Researcher: The target is an AIG1-type G domain-containing protein from Cryptodira: TNQALHSFCSEGAGAQGSSQDTWKFILVGKGGAGKSATGNTLLGKKEFESRLGAKPVTQACAAGSMRWSGRREVVVIDTPDVFCPAARDAGTCRELSRCIVLSAPGPHALLLVTQLGRYTAQDREAVSRVREVFGARAMKHMIVLFTRKEDLGGKVLHDYVKQKDNKDLKKLIARCRDRYCAFDNRATGEERDQQVMELMGIAETILQK

The starting design is a 65-residue minibinder: MSLKQLEELREEYGFIELARKYGYDPISKEEKERWAERIGNAPDEELEELLREFHEVLEEAAERQ

The predicted pose of the binder on its target:
């Protein structure tokens, strides 16, 4: 049994986790970017409903969890389309309130889900809304997660991000202190595990700062 | 409750920095789920007060640590 060295933390024995071994991620971003599918890849199971093509029925925030490496509990909070320009009604506030409660006392990271090759004004509005809801310091906890990693076709993600015609994307990534990665949400087995390992490594850099 | 009121509550409670301050969850996952269900079922005019109650419970639980 490993023990935390911090005065704020303790560890339980065996497979029982303490709160210091829990990581909470909130999936944020525009509708259609792949938030629910990304959550399922991260959890390694079909926790969140994910449908392509159909207009969504209003969905509620939902939480799922899994144990990473046998010790750390990872909690993922999926969100409905509450980060788009049209989402300003009482139902939106209700779902954002539920998200805040499910992630209390707050998330350790915000995963901004955006589709590779499709960072648009809607994504920028979603980032603005995330900052309104979670505060100006939200960017210090944000990781940009690109869906559709398979669309790179063997090219390197870093090179895509650095392309000159991606100036708005480069601004976002600089504000996130270069925390980004990509998921192929069709991945299973070892490929899925490697994607999650990369994300977890990036998330740990937020804690070490 | 309006989006502006939600922003004001978030500013008051310091949402993200509070998680790093404690390094743990002062209330159980099950209790958080019960509060989320209450918020999901409540009339709109009660949401602000419910959130304030939740944050008071959260702060009190954290102080008992």
């Amino acid at each position: 049994t490993n023990q935390a060295l911090h005065s704020f933390c303790s560890e339980g024995a065996g497979a029982q986790g303490s709160s210091q071994d829990t990581w909470k991620f909130i999936l944020v971003g525009k509708g259609g970017a792949g938030k629910s599918a990304t959550g399922n890849t991260l959890l390694g199971k079909k926790e969140f409903e994910s449908r392509l093509g159909a207009k969504p029925v209003t969905q509620a925030c939902a939480a799922g969890s899994m144990r990473w490496s046998g010790r750390r509990e990872v909690v993922v909070i999926d969100t409905p389309d509450v980060f788009c320009p049209a989402a300003r009604d009482a139902g939106t506030c209700r779902e954002l309130s539920r998200c805040i409660v499910l992630s209390a006392p707050g998330p350790h990271a915000l995963l901004l889900v955006t589709q590779l090759g499709r960072y648009t004004a809607q994504d920028r509005e979603a980032v603005s809304r995330v900052r309104e809801v979670f505060g100006a310091r939200a960017m210090k906890h944000m990781i940009v997660l690109f869906t559709r990693k398979e669309d790179l076709g063997g090219k390197v993600l870093h090179d895509y991000v650095k392309q000159k015609d991606n100036k708005d994307l480069k601004k976002l990534i600089a504000r996130c202190r270069d925390r980004y990665c990509a998921f192929d949400n069709r991945a299973t087995g070892e490929e899925r595990d490697q994607q999650v390992m990369e994300l977890m490594g990036i998330a740990e850099t937020i804690l070490q700062k | 409750m309006s989006l502006k009121q939600l922003e004001e509550l978030r500013e008051e409670y310091g949402f993200i920095e509070l998680a790093r301050k404690y390094g743990y969850d002062p209330i159980s996952k099950e209790e958080k789920e019960r509060w989320a269900e209450r918020i999901g079922n409540a009339p709109d005019e009660e949401l602000e007060e419910l959130l304030r109650e939740f944050h008071e419970v959260l702060e009190e639980a954290a102080e008992r640590q």

How does it sit?

Modeller: Its three helices gather around the target helix spanning A90 to S103, while a long binder loop crosses target P105, P107, F134 and H141. All structures and binding outcomes here are computed, not measured. Each round is compared with the template, the best design so far.

Researcher: What does L6M/L51F/L58H do?

Modeller: It is predicted to bind far worse. Binder M6 adds target C93, F51 adds target I100, and H58 stays against target P105. However, binder A19 and P26 lose target G106 and P105, so these helix substitutions may disturb the loop.

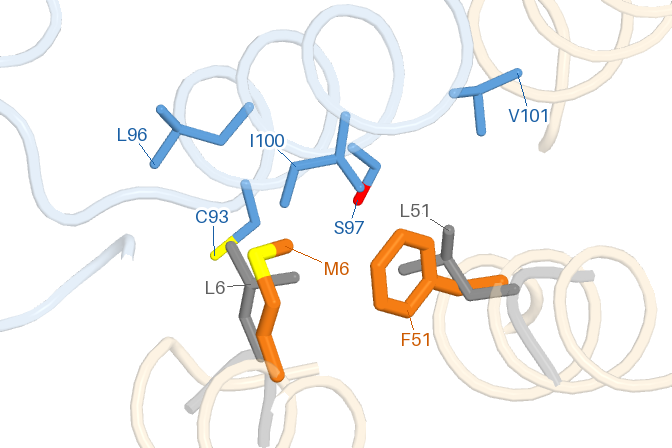
L6M and L51F by target C93, L96 and I100, with old side chains gray, new ones orange and target residues blue. Each close-up shows one of several predicted models, with close polar atoms joined by dashes; the text counts only contacts that most of the models share.

Researcher: And R20L/Y24F/I39E?

Modeller: A much poorer predicted binder, with no reliable placement. Binder R20 had rested on target H141, and I39 on target R98 and V101. Burying glutamate beside that valine could be costly, though its effect is not isolated.

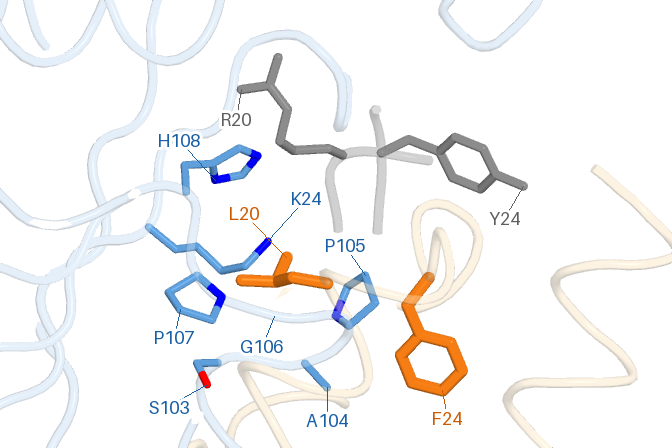
R20L and Y24F, laid onto the earlier pose, near target P105 and H108.

Researcher: What about I16P/L18F/Y24P?

Modeller: This is predicted to bind better and becomes the template. Where binder L18 met target P105, F18 lies among target P107, L110, F134, R137, A138 and H141, largely the patch binder I16 held. An aromatic ring plausibly fills this mostly nonpolar site well. Binder P16 meets target I100 and F134, P24 meets target Q20, and binder E17 and A19 gain backbone hydrogen bonds to target P105 and P107.

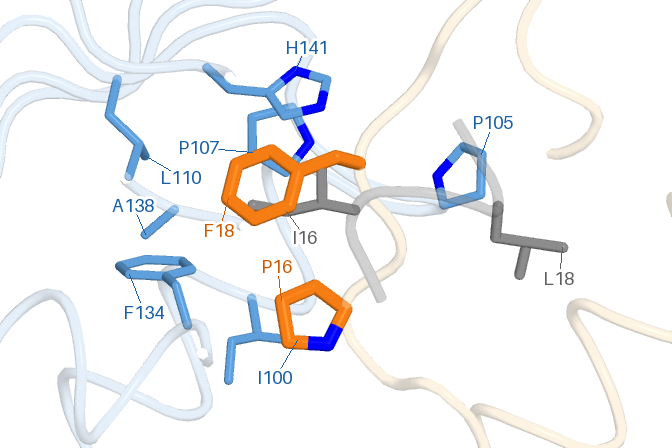
I16P and L18F by target I100, L110 and F134, with the old binder laid onto the new pose.

Researcher: How does D25K/D44N/L51Y fare?

Modeller: It is predicted to bind much worse, and its pose is uncertain. Binder D25 and D44 had formed salt bridges with target K24 and R94. Reversing one charge and removing the other probably sacrifices both, while tyrosine may crowd target S97.

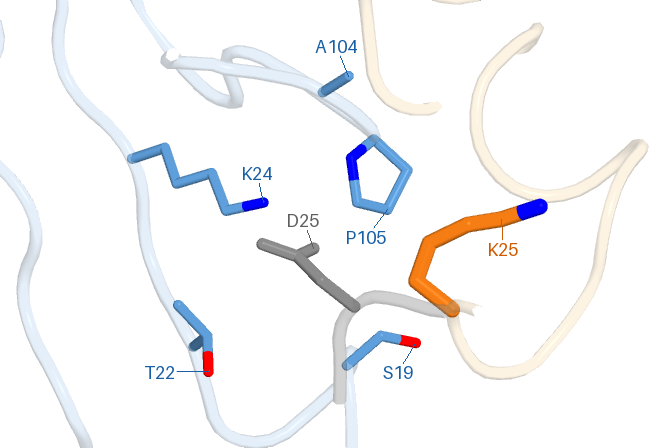
D25K near target K24 and P105.

Researcher: And F15Y/D25E/I39V/F54Y?

Modeller: That is a poorer predicted binder. Binder Y15 keeps target I100, and E25 still pairs with target K24 but leaves P105. The smaller binder V39 loses target V101, while Y54 hydrogen-bonds to that valine's backbone but loses target A104. Even conservative substitutions seem able to loosen the fit.

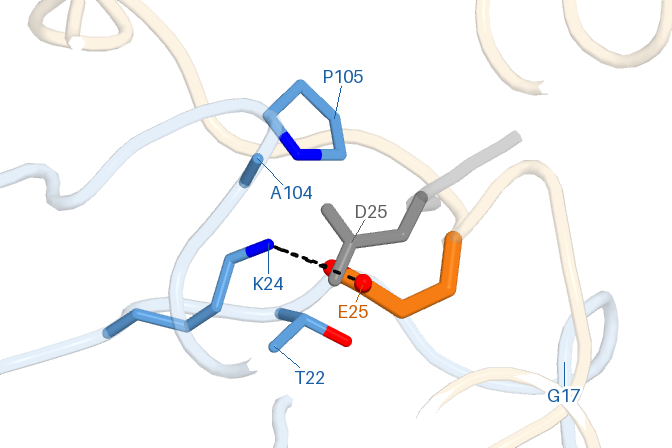
D25E near target T22, K24 and P105.

Researcher: What happens with K32V/N41F/L47R?

Modeller: The design is predicted to bind worse. In the binder's second helix, valine cannot supply K32's side-chain hydrogen bond to the target A104 backbone, and F41 finds no lasting partner. Binder R47 lies against target R94, where like charges may be unwelcome.

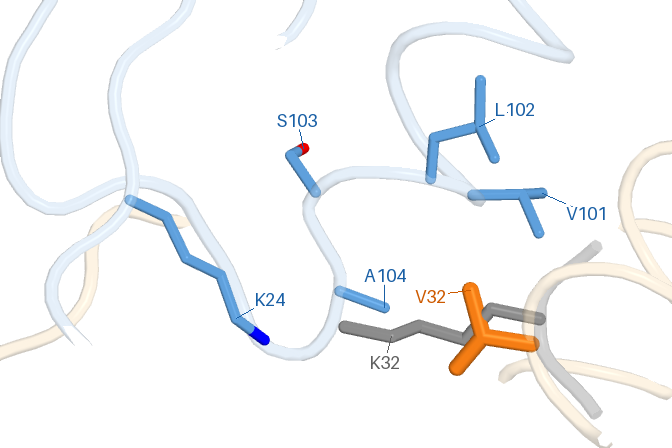
K32V near target V101, L102 and A104.

Researcher: And F18L/P24G/A36L?

Modeller: A far poorer predicted binder. Binder L18 gives up phenylalanine's whole patch and, like G24, only grazes target P105. Binder L36 adds target V101, but P16 loses target I100 and F134. Removing the ring and adding flexible glycine may unseat the loop.

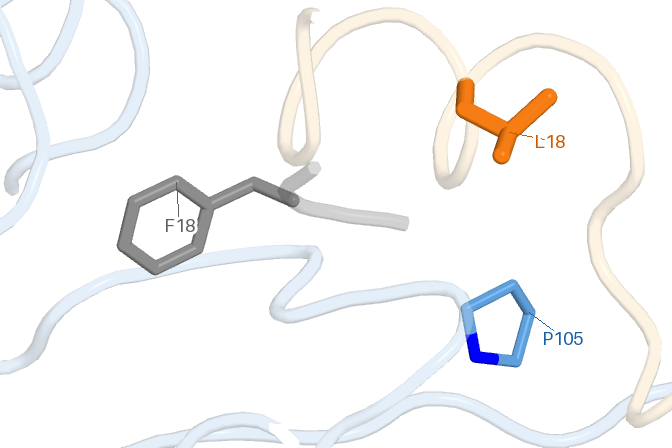
F18L near target P105, with the old binder laid onto the new pose.

Researcher: What of P16Y/Y22E/D25I?

Modeller: It is predicted to bind worse. Binder Y16 adds target P107, but E22 loses tyrosine's hydrogen bonds to the target backbone at D21, R72 and E73, and binder I25 cannot form the salt bridge with target K24. Those polar losses may outweigh the added packing.

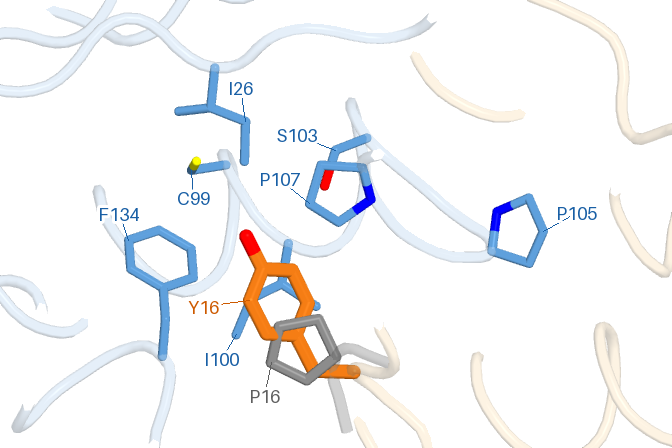
P16Y near target I100, P107 and F134.

Researcher: And R20E/K21T/P43Y?

Modeller: Predicted binding is about the same, so the template stays. Binder E20 turns a like-charge approach to target R137 into a salt bridge, T21 keeps the backbone bond to target H108, and position 43 still only brushes target R94. The contacts do not explain why the new pairing brings no gain.

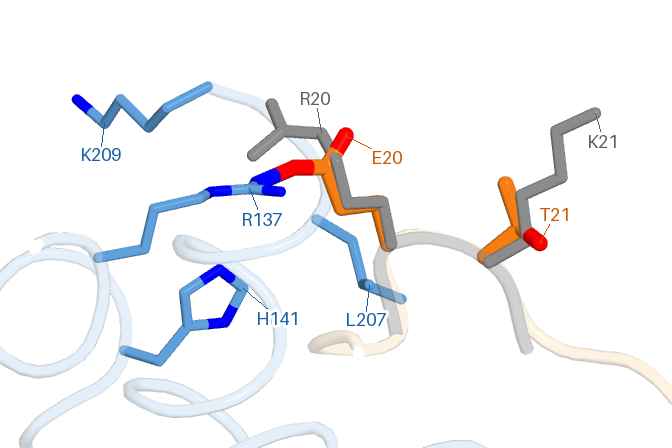
R20E and K21T near target R137, H141 and L207.

Researcher: What does S2T/L6M/F15Y/E17S give?

Modeller: A better predicted binder, carried forward as the template. Binder M6 trades target I100 for C93 while keeping L96, and binder Y15 moves from target I100 to P105. Binder S17 preserves the backbone bond to that proline, and T2 stays peripheral. Binder K32 and I39 also gain target V101 and S97, suggesting a snugger fit. L6M and F15Y each appeared in a losing combination, so context may matter.

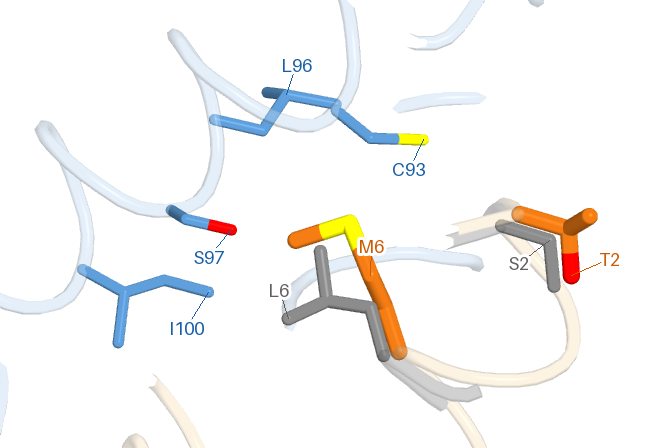
L6M and S2T near target C93 and L96.

Researcher: And M1V/S17V/A19R/R20Q?

Modeller: This one is predicted to bind worse. Binder V17 loses the backbone bond to target P105, perhaps because branching alters the loop's shape. Binder R19 spreads over target P105 to H108 but brings positive charge near target K24. Binder V1 and Q20 make little contact.

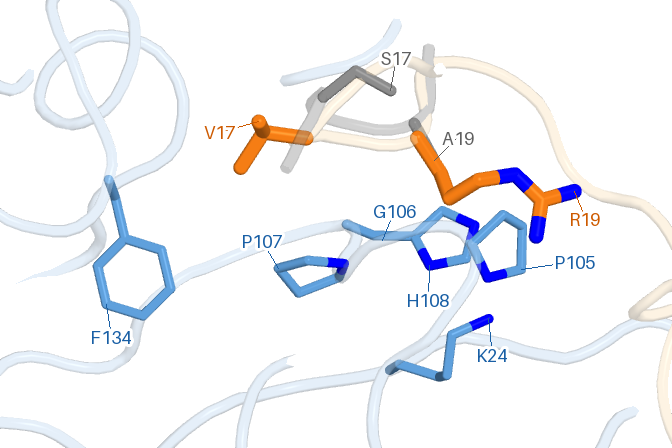
A19R and S17V near target K24, P105 and H108.

Researcher: How about T2Y/R10Y/F54E?

Modeller: The result is a poorer predicted binder. Binder Y10 lacks arginine's hydrogen bonds to the backbone of target E132 and V133, and binder E54 gives up nonpolar packing against target V101 and A104. Binder Y2 hardly engages, and new backbone bonds from its neighbours apparently do not compensate.

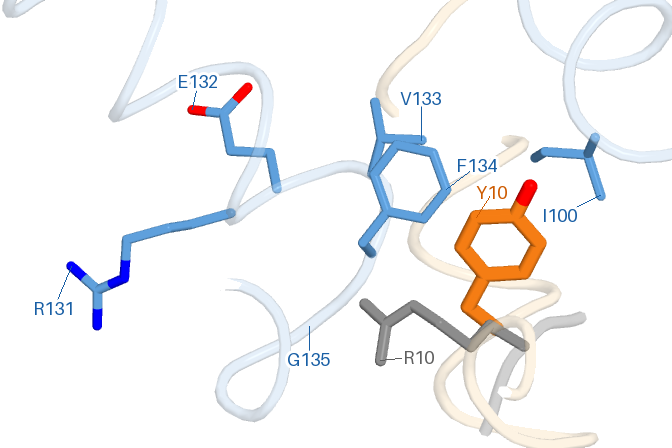
R10Y near target E132, V133 and F134.

Researcher: And K21D/L51F/L58H?

Modeller: It is predicted to bind far worse. Locally little looks amiss: binder D21 gains a backbone bond to target H108, F51 meets target S97 and V101, and H58 keeps target P105. Yet binder S17 loses its backbone bond. Both designs carrying L51F/L58H fall sharply, suggesting this third-helix pair is poorly tolerated.

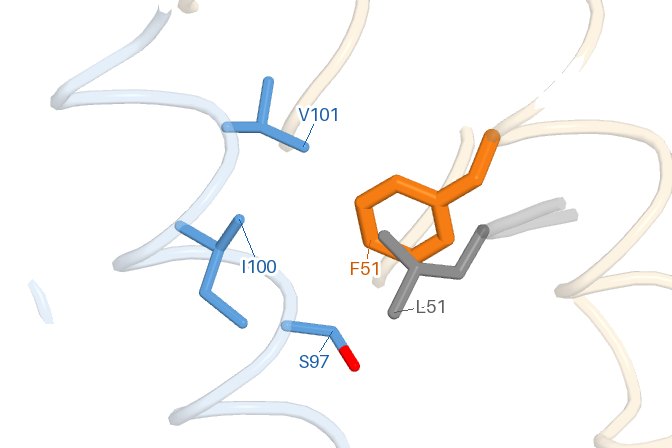
L51F near target S97, I100 and V101.

Researcher: What comes of L3V/F18I/K21Q/Y22M?

Modeller: A poorer predicted binder. Binder I18 holds most of phenylalanine's patch but misses target P107, and binder V3 trades target C93 and R129 for E132. Binder Q21 and M22 engage target H108, but S17's backbone bond disappears. Isoleucine may be an incomplete replacement for the flat ring.

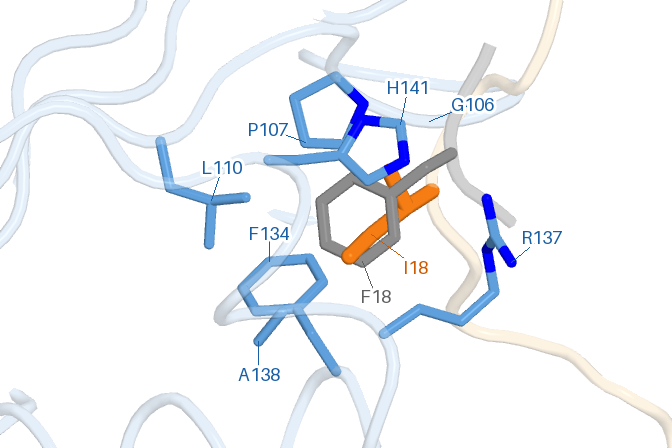
F18I near target P107, L110, F134 and H141.

Researcher: And E7F/R10K/A19L/R20F?

Modeller: That combination is predicted to bind worse. Binder F7, L19 and F20 add contacts with target V133, G106 and H141, respectively. Binder K10 keeps its charge but moves to target I100, losing the bonds to the target backbone. Arginine's hydrogen-bonding geometry may therefore matter beyond its charge.

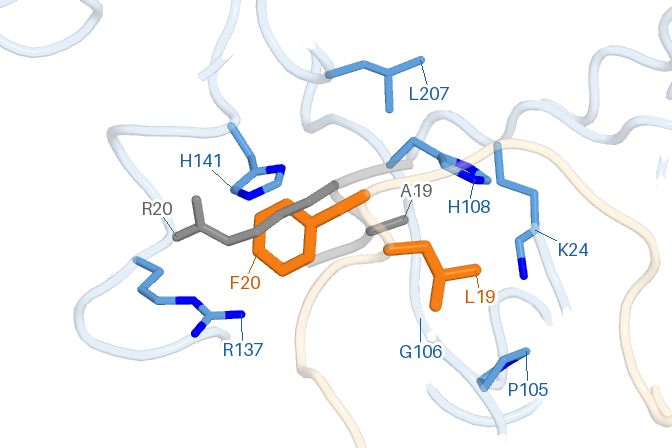
A19L and R20F near target G106, H108 and H141.

Researcher: What about R10L/E11R/S17P?

Modeller: It is a much poorer predicted binder. Binder L10 also turns to target I100 and cannot make arginine's hydrogen bonds, while R11 only skims target E132. Binder P17, which is rigid and lacks an amide hydrogen, loses the bond to target P105. Losing both anchors may explain the drop.

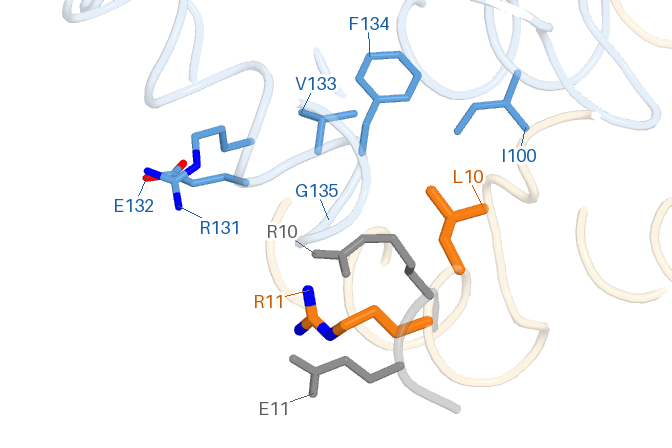
R10L and E11R near target I100, E132 and V133.

Researcher: And F18K/K32R/I39L?

Modeller: It is predicted to bind worse, and the pose shifts. Binder K18 leaves the patch around target F134, plausibly because burying a charge there is costly. Binder R32 adds a hydrogen bond to the target V101 backbone and L39 contacts the same valine, but binder S17 loses its backbone bond.

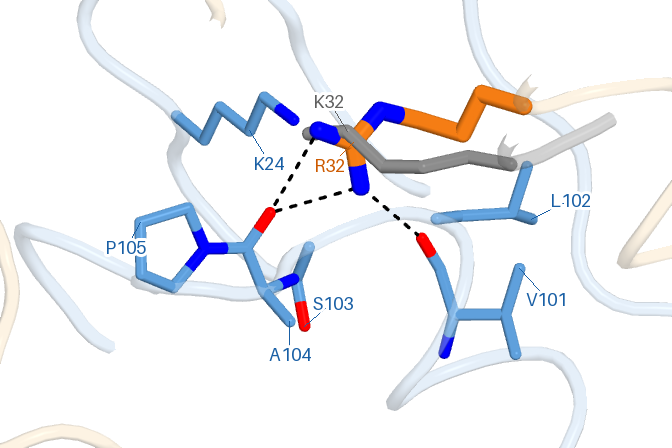
K32R near target K24, V101 and A104.

Researcher: Which design comes out best overall?

Modeller: The best predicted binder combines I16P/L18F/Y24P with S2T/L6M/F15Y/E17S and has a confidently modelled interface: MTLKQMEELREEYGYPSFARKYGPDPISKEEKERWAERIGNAPDEELEELLREFHEVLEEAAERQ

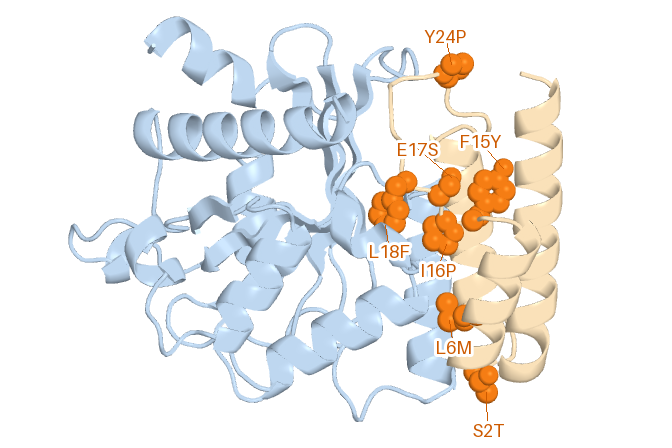
The final complex, with the target pale blue, the binder pale orange and side chains that differ from the start as orange spheres.

Researcher: What does this target want from a binder?

Modeller: Substitutions always came in groups, so individual preferences are inferences. The predictions favor a binder loop with phenylalanine at 18 against target P107, L110, F134 and H141, flanked by small residues at 17 and 19 whose backbones bond to target P105 and P107. They also favor binder R10 and K32 donating hydrogen bonds to the target backbone, aspartates at 25 and 44 near target K24 and R94, and nonpolar binder I39, F54 and L58 along the target from S97 to P105.

They disfavor replacing binder F18 or R10, putting valine or proline at 17, placing acids at 39 or 54, and pairing L51F with L58H. Extra contacts elsewhere did not improve predicted binding when the loop's backbone bond to target P105 was lost.